Researcher: The target is a DUF1893 domain-containing protein from a Synergistaceae bacterium, possibly just one domain of it. The site spans helix, strand and loop, with exposed hydrophobic side chains bordered by charged ones.

Target sequence: MMVKDELTVPNDVIQRARSIIAAGEAGCILIKDGHITDIEKGRGLSPLMGLYRKKGNKLEGAFVVDKVVGKAAAMLCVCAGAKGVFAELISLPAAEYLKDRRIPRSWAELSVNIKNRQGDGICPMESSVLDEEDPQAGLKKICDTLEKIKKLETIKEL

Starting minibinder, 63 residues: NEVDLEELEKEVKRLFNENGVALDDEDEEIVKIGRQQFKKSGSREDLEIFARYMRRRARRRAQ

In silico complex, binder last:
Amino acid sequence: MMVKDELTVPNDVIQRARSIIAAGEAGCILIKDGHITDIEKGRGLSPLMGLYRKKGNKLEGAFVVDKVVGKAAAMLCVCAGAKGVFAELISLPAAEYLKDRRIPRSWAELSVNIKNRQGDGICPMESSVLDEEDPQAGLKKICDTLEKIKKLETIKEL
Amino acid sequence: NEVDLEELEKEVKRLFNENGVALDDEDEEIVKIGRQQFKKSGSREDLEIFARYMRRRARRRAQ
Repeated sequence: MMVKDELTVPNDVIQRARSIIAAGEAGCILIKDGHITDIEKGRGLSPLMGLYRKKGNKLEGAFVVDKVVGKAAAMLCVCAGAKGVFAELISLPAAEYLKDRRIPRSWAELSVNIKNRQGDGICPMESSVLDEEDPQAGLKKICDTLEKIKKLETIKEL
Repeated sequence: NEVDLEELEKEVKRLFNENGVALDDEDEEIVKIGRQQFKKSGSREDLEIFARYMRRRARRRAQ
């Protein structure tokens, strides 16, 4: 049996998801069975991690629409069992990681790496996983990095 | 530290040929993107990541 339907999503649904993200109303959107099922606000990896941690792991079986997909986001998608990814911007490491894991991916723009907001260096989250290949080890590094960021924010509040 | 972008493209094609594989349409597109980005920014990090992942692509298909 061909699994064609698991690998395709109607283009109009993808474009609707992209419009919602472009309007600043979401950081990440999930599509299941041709329908938008989740709209998550937030920046960076936060909306994907939130969807992963929710009861029942909402990423499993989902087609993910996101603004920026680096290798960290790609590794999380693999761990979670996502069925495909569309990114406005994808990094070369992310594109190759998803291809190695046979997760369909498409993009509006590809970049050799994900830059920080100022464009003068590589994204710190990306640096933390660039040399990692194992999805579970990558997830641990992602979680450790997010925890460091949270601790630094807590210290500044004191 | 300037890198000749045409020499980089030739090196990628040579690497693929040495692994017994040809560039497919996606490989060609990625090379174009690399050339465009290196024109705008000559970051050594970018070149190292590009070379790493192009070599990875060649090896994947040689297996």

How do they meet?

Modeller: All structures and changes in binding here come from computation, not measurement. The binder's second helix lies along the target's L110 to V112. Its third covers the target's L92 and P93 and points arginines toward E96, D100, D131 and E133.

Researcher: The first step combines Y53H, R57N and R60H on the third helix. What happens?

Modeller: It is predicted to impair binding severely. H53 keeps the tyrosine's neighbours, but N57 and H60 give up the salt bridges to the target's E96 and D100. Shorter, largely neutral side chains probably suit this acidic patch poorly, though the swaps can't be separated.

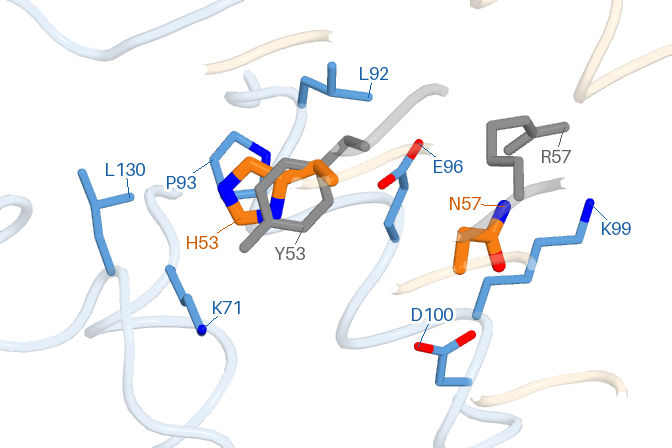
Y53H and R57N near the target's L92, P93 and E96, with old side chains gray, new ones orange and target residues blue. Here and below, any dashes link polar atoms that lie close in one sampled model; the text follows the consensus of the predictions, so the two can differ.

Researcher: What about I33F, on the second helix?

Modeller: That swap is predicted to impair binding. The isoleucine rests on the target's L110, while the ring also reaches M2, S111 and V112. However, the binder shifts, its I30 leaving L92 and its E26 leaving R105, which may cost more than the ring gains here.

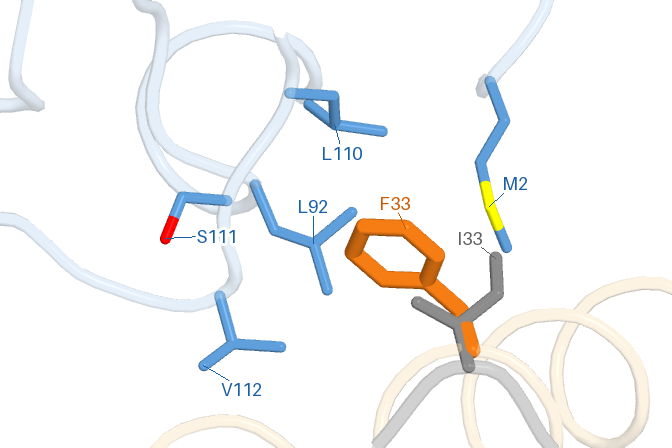
I33F beside the target's M2, L110, S111 and V112, with the old binder laid onto the new pose.

Researcher: And R60K?

Modeller: A large loss of binding is predicted. The arginine pairs with the target's E96 and D100 and leans on K99, whereas lysine holds only D100 and the pose moves. The charge is unchanged, so in this setting the arginine's reach may matter.

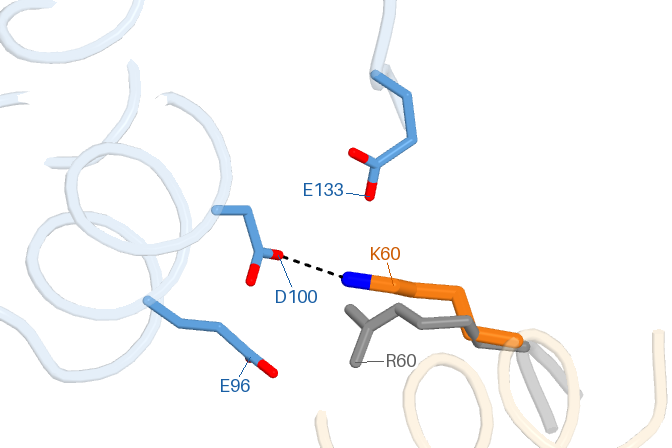
R60K near the target's E96, D100 and E133, with the old binder laid onto the new pose.

Researcher: How do I49V and R52A fare together?

Modeller: They are predicted to impair binding badly. In the current lead, I49 nestles among the target's P93, V112, N113 and L130, and R52 pairs with D131. Both swaps shorten side chains, and one removes a charge, but the variant's placement is too uncertain to say what replaces those contacts.

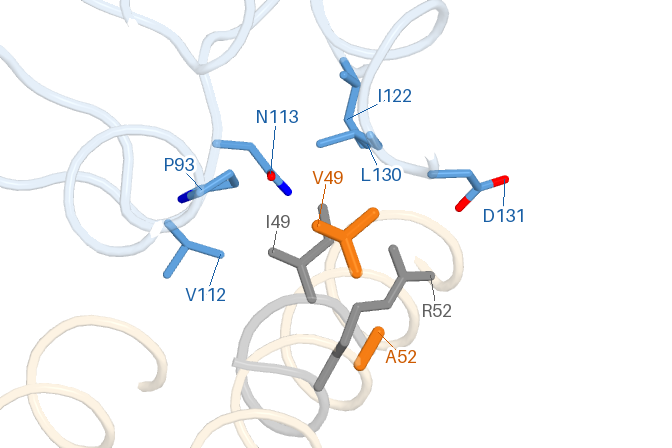
I49V and R52A with the target's P93, V112, L130 and D131.

Researcher: Next come F38W on the second helix and S43K in the following loop.

Modeller: Predicted binding falls steeply. W38 lacks the phenylalanine's contact with the target's V112, and K43 only grazes G119, as serine grazes K115. The binder moves, and its Q37 loses a backbone hydrogen bond to L110. Added bulk may be responsible, but neither swap is isolated.

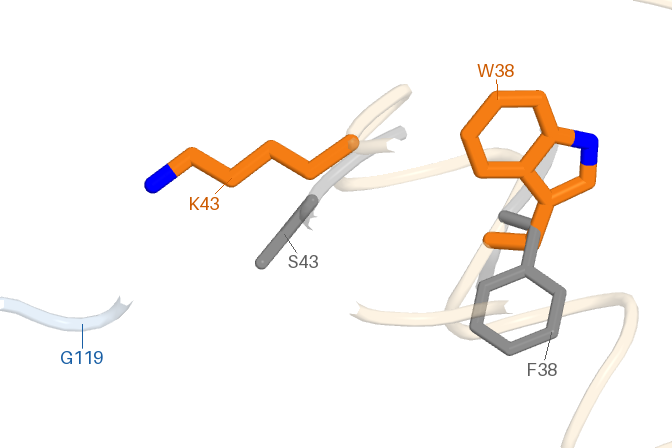
S43K and F38W with the target's G119, the old binder laid onto the new pose.

Researcher: What does I49L do?

Modeller: It is predicted to impair binding. Leucine touches the target's I122 and L130 but lets go of P93, V112 and N113, and the pose shifts. The two side chains are equal in size, so shape seems to count in this hydrophobic patch.

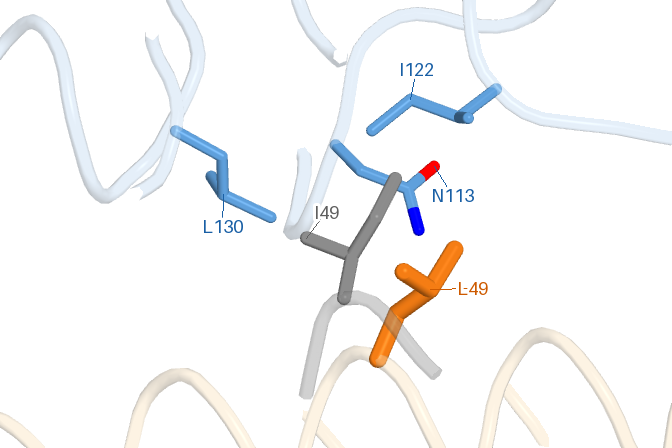
I49L near the target's N113, I122 and L130, with the old binder laid onto the new pose.

Researcher: And E26Q with S43T?

Modeller: That step is predicted to weaken binding greatly. The binder's E26, on the second helix, pairs with the target's R105 while sitting near the like-charged E96. Glutamine would remove both attraction and repulsion, and S43 hardly meets the target. With no reliable pose for the variant, the cause stays open.

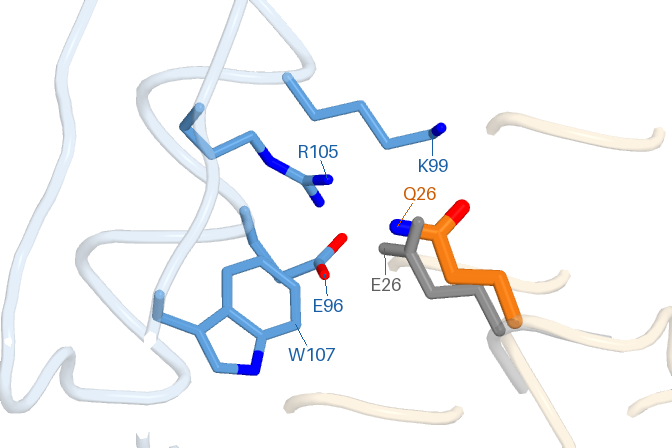
E26Q near the target's E96, K99 and R105, with the variant laid onto the earlier design's pose.

Researcher: What follows from Q37G, D46E and F50L?

Modeller: Together they are predicted to impair binding heavily. Glycine loses the glutamine's hydrogen bonds to the target's backbone at L110 and V112. On the third helix, E46 keeps the K115 salt bridge but not the N113 hydrogen bond, and L50 only skims V112. The grip on this stretch probably loosens, and glycine may also destabilise the helix.

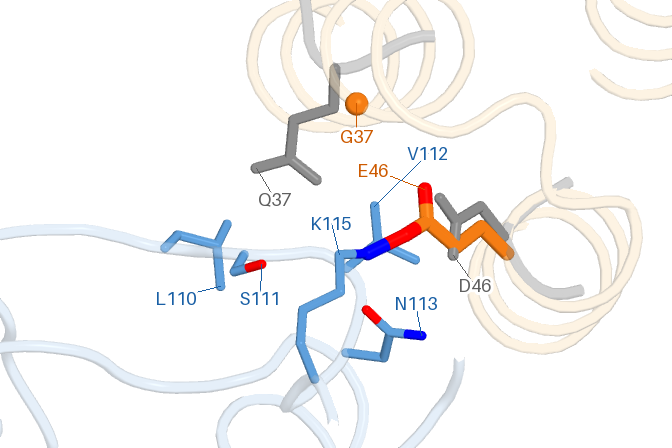
D46E and Q37G along the target's L110, V112, N113 and K115.

Researcher: Suppose the step is R56Y with R60Y.

Modeller: The pair is predicted to impair binding. The arginines form salt bridges with the target's E96, D100 and E133. The tyrosines lie against D100 and D131 to E133, but uncharged rings cannot replace that attraction, which likely explains the loss.

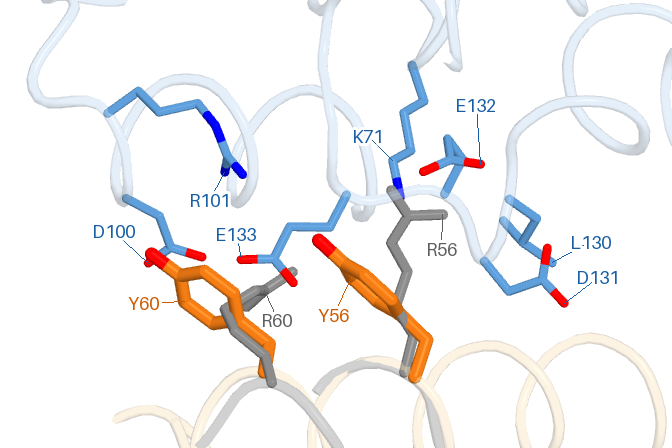
R56Y and R60Y near the target's D100, D131 and E133, with the old binder laid onto the new pose.

Researcher: And F38I alone?

Modeller: This swap is predicted to improve binding, and it becomes the current lead. The phenylalanine touches the target's V112, yet isoleucine makes no lasting contact. Elsewhere, the binder's R60 gains a hydrogen bond to the E96 backbone. The contacts don't clearly explain the gain.

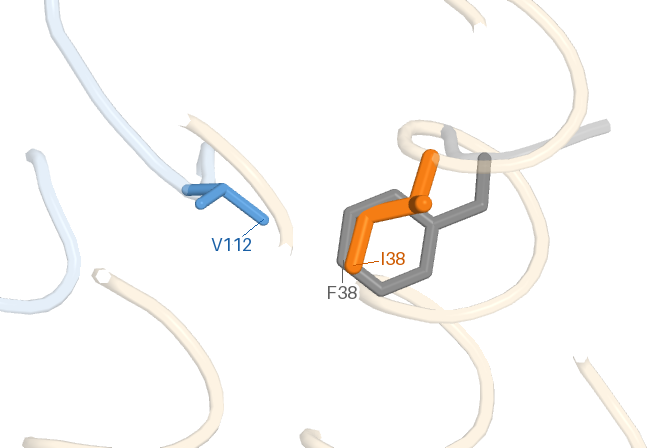
F38I beside the target's V112.

Researcher: What does D46G do to that design?

Modeller: It is predicted to impair binding sharply. The aspartate touches the target's V112, hydrogen-bonds to N113 and pairs with K115, while glycine merely brushes the first two. Losing those polar links, perhaps along with helix stability, apparently outweighs new contacts made by the binder's E26 and Y53.

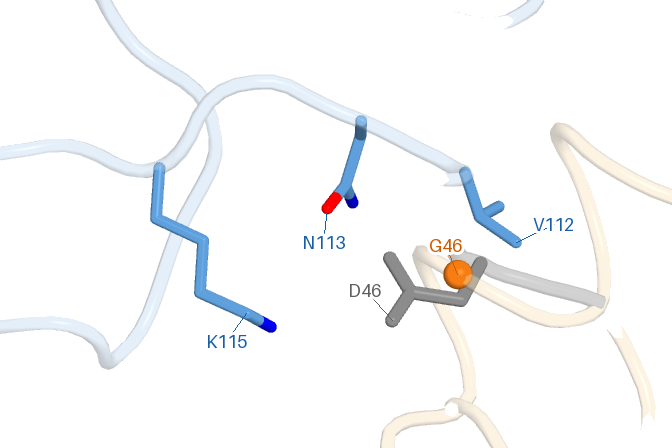
D46G beside the target's V112, N113 and K115.

Researcher: How about I33L, D46E and R52Y?

Modeller: Predicted binding is essentially unchanged, so the current lead stays. L33 still meets the target's L110. E46 keeps the K115 salt bridge and touches I122 instead of V112 and N113. Y52 trades the D131 salt bridge for a hydrogen bond to E133. These exchanges may be harmless or may offset one another.

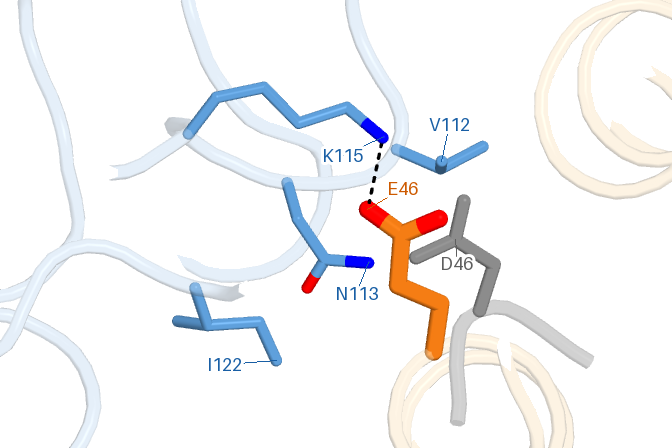
D46E with the target's V112, N113, K115 and I122.

Researcher: Now take I33F, D46T and R56E.

Modeller: This combination is predicted to impair binding. F33 again spreads over the target's M2 and L110 to V112. T46 keeps the N113 hydrogen bond but loses K115, and E56 puts a negative charge beside D131 and E133, where arginine is attracted. The charge changes are plausible causes, though neither is isolated.

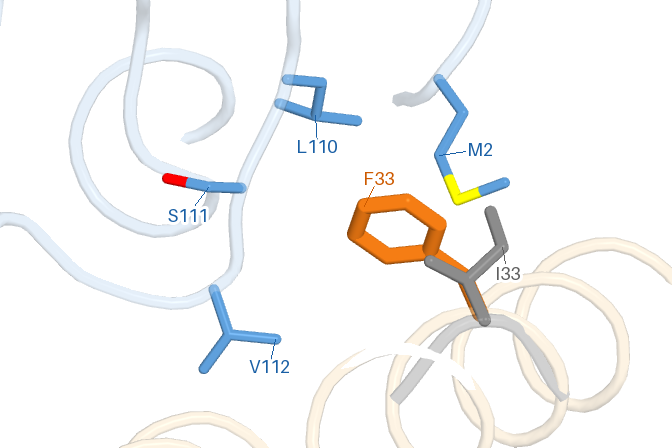
I33F near the target's M2, L110 and V112, with the old binder laid onto the new pose.

Researcher: What of K13R, on the first helix, with I49F?

Modeller: They are predicted to improve binding, and both join F38I in the current lead. Neither residue at 13 holds any steady contact with the target. F49 keeps the isoleucine's contacts with P93, V112, N113, I122 and L130 and adds E126, while the binder's E26 moves from R105 to M1 and K99. Fuller filling of the patch is a plausible reason, but a contribution from K13R can't be excluded.

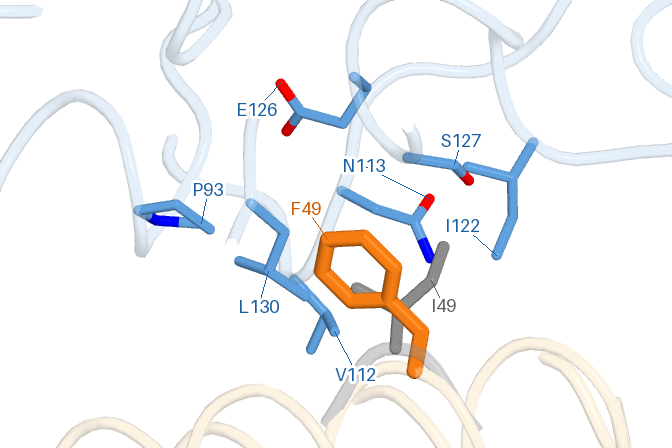
I49F among the target's P93, V112, I122, E126 and L130, with the old binder laid onto the new pose.

Researcher: And I30F, D46L and F49N?

Modeller: A severe drop in binding is predicted. F30 leaves the target's M2 for L92, W107 and L110. L46 touches V112 but loses the polar links to N113 and K115, and N49 exchanges the ring's broad contact for a hydrogen bond to N113. Positions 46 and 49 probably now have the opposite chemistry to what their surroundings favor.

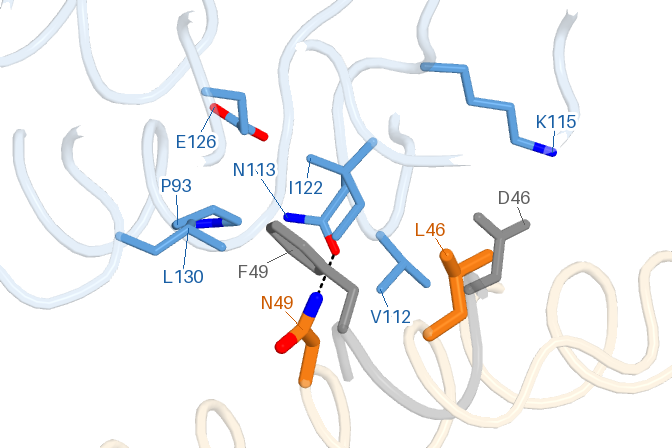
F49N and D46L near the target's P93, N113, K115 and L130.

Researcher: What happens with F16Y, I33F and R60K?

Modeller: The step is predicted to improve binding, and all three enter the current lead. Position 16, on the first helix, has no steady target contact either way. F33 extends from the target's M2 to L92, L110 and S111, although the binder's Q37 loses its backbone hydrogen bonds. K60 holds both E96 and D100 this time and touches E133. I33F and R60K each impair predicted binding alone in the starting design, so their effects seem to depend on the surrounding sequence.

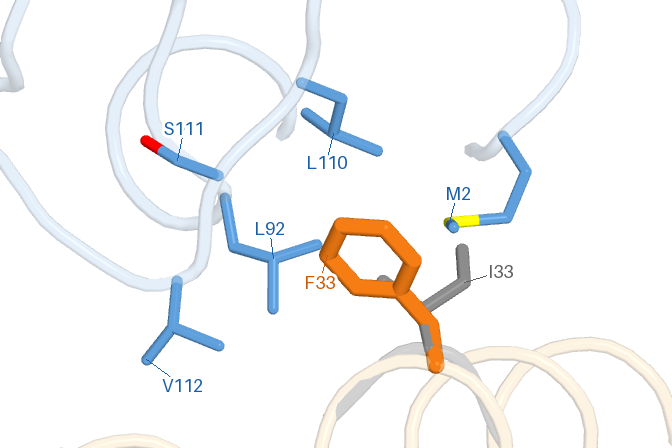
I33F among the target's M2, L92, L110 and S111.

Researcher: And E45Q, on the third helix?

Modeller: It is predicted to leave binding about the same and is not kept. Both side chains rest against the target's I122, suggesting that this contact doesn't need the charge.

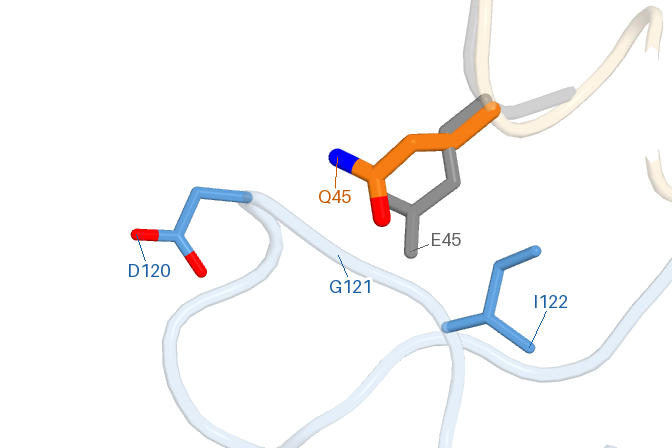
E45Q beside the target's D120, G121 and I122.

Researcher: What about E45N, F50I and Y53L?

Modeller: They are predicted to impair binding substantially. N45 leaves the target's I122 for a hydrogen bond to the D120 backbone. I50 keeps V112 but loses L92. L53 retains only L92, giving up P93, L130 and the tyrosine's hydrogen bond to E96. The smaller side chains probably cover the hydrophobic surface less well, though their shares are unknown.

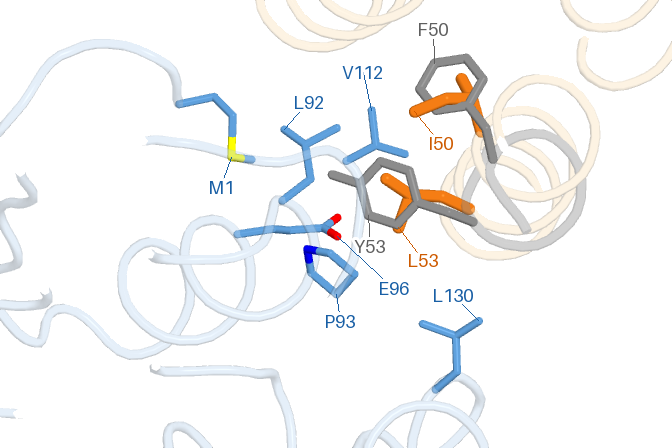
Y53L and F50I near the target's L92, P93, E96 and V112.

Researcher: Which design comes out best overall?

Modeller: The one carrying K13R, F16Y, I33F, F38I, I49F and R60K. It is predicted to bind far better than the start, with a confidently modelled interface.

Final sequence: NEVDLEELEKEVRRLYNENGVALDDEDEEIVKFGRQQIKKSGSREDLEFFARYMRRRARKRAQ

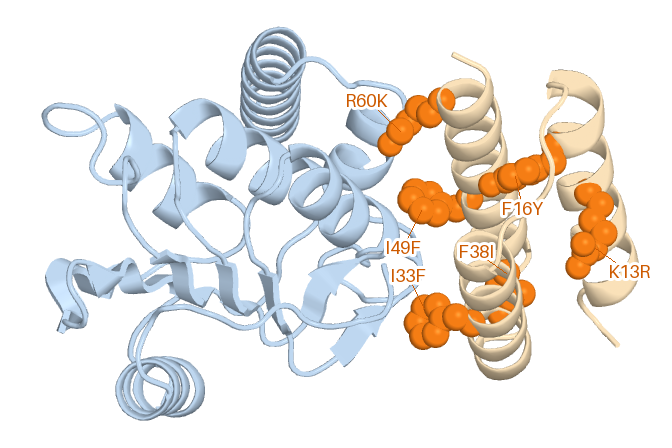
The whole final complex, with the target pale blue, the binder pale orange and side chains that differ from the start as orange spheres.

Researcher: So what does this target want from a binder?

Modeller: The predictions favor an aromatic centre on the third helix, with F49, F50 and Y53 covering the target's L92, P93, V112, I122 and L130. On the second helix, F33 adds cover over M2 and L110, though it appears in an improved design only alongside other swaps.

Around that centre, they favor complementary charges: an acid at binder position 46 for the target's K115, and positive residues at 56, 57 and 60 for E96, D100 and E133. Whether lysine serves at 60 seems to depend on context. Position 45 accepts glutamine, 52 may accept tyrosine, and 38 does better with isoleucine than phenylalanine.

They disfavor leucine at 49, glycine at 46, and combinations that shrink the central side chains or remove or reverse the charges facing the acidic rim. Many of these preferences rest on grouped swaps, so they are firmer for each patch than for any single residue.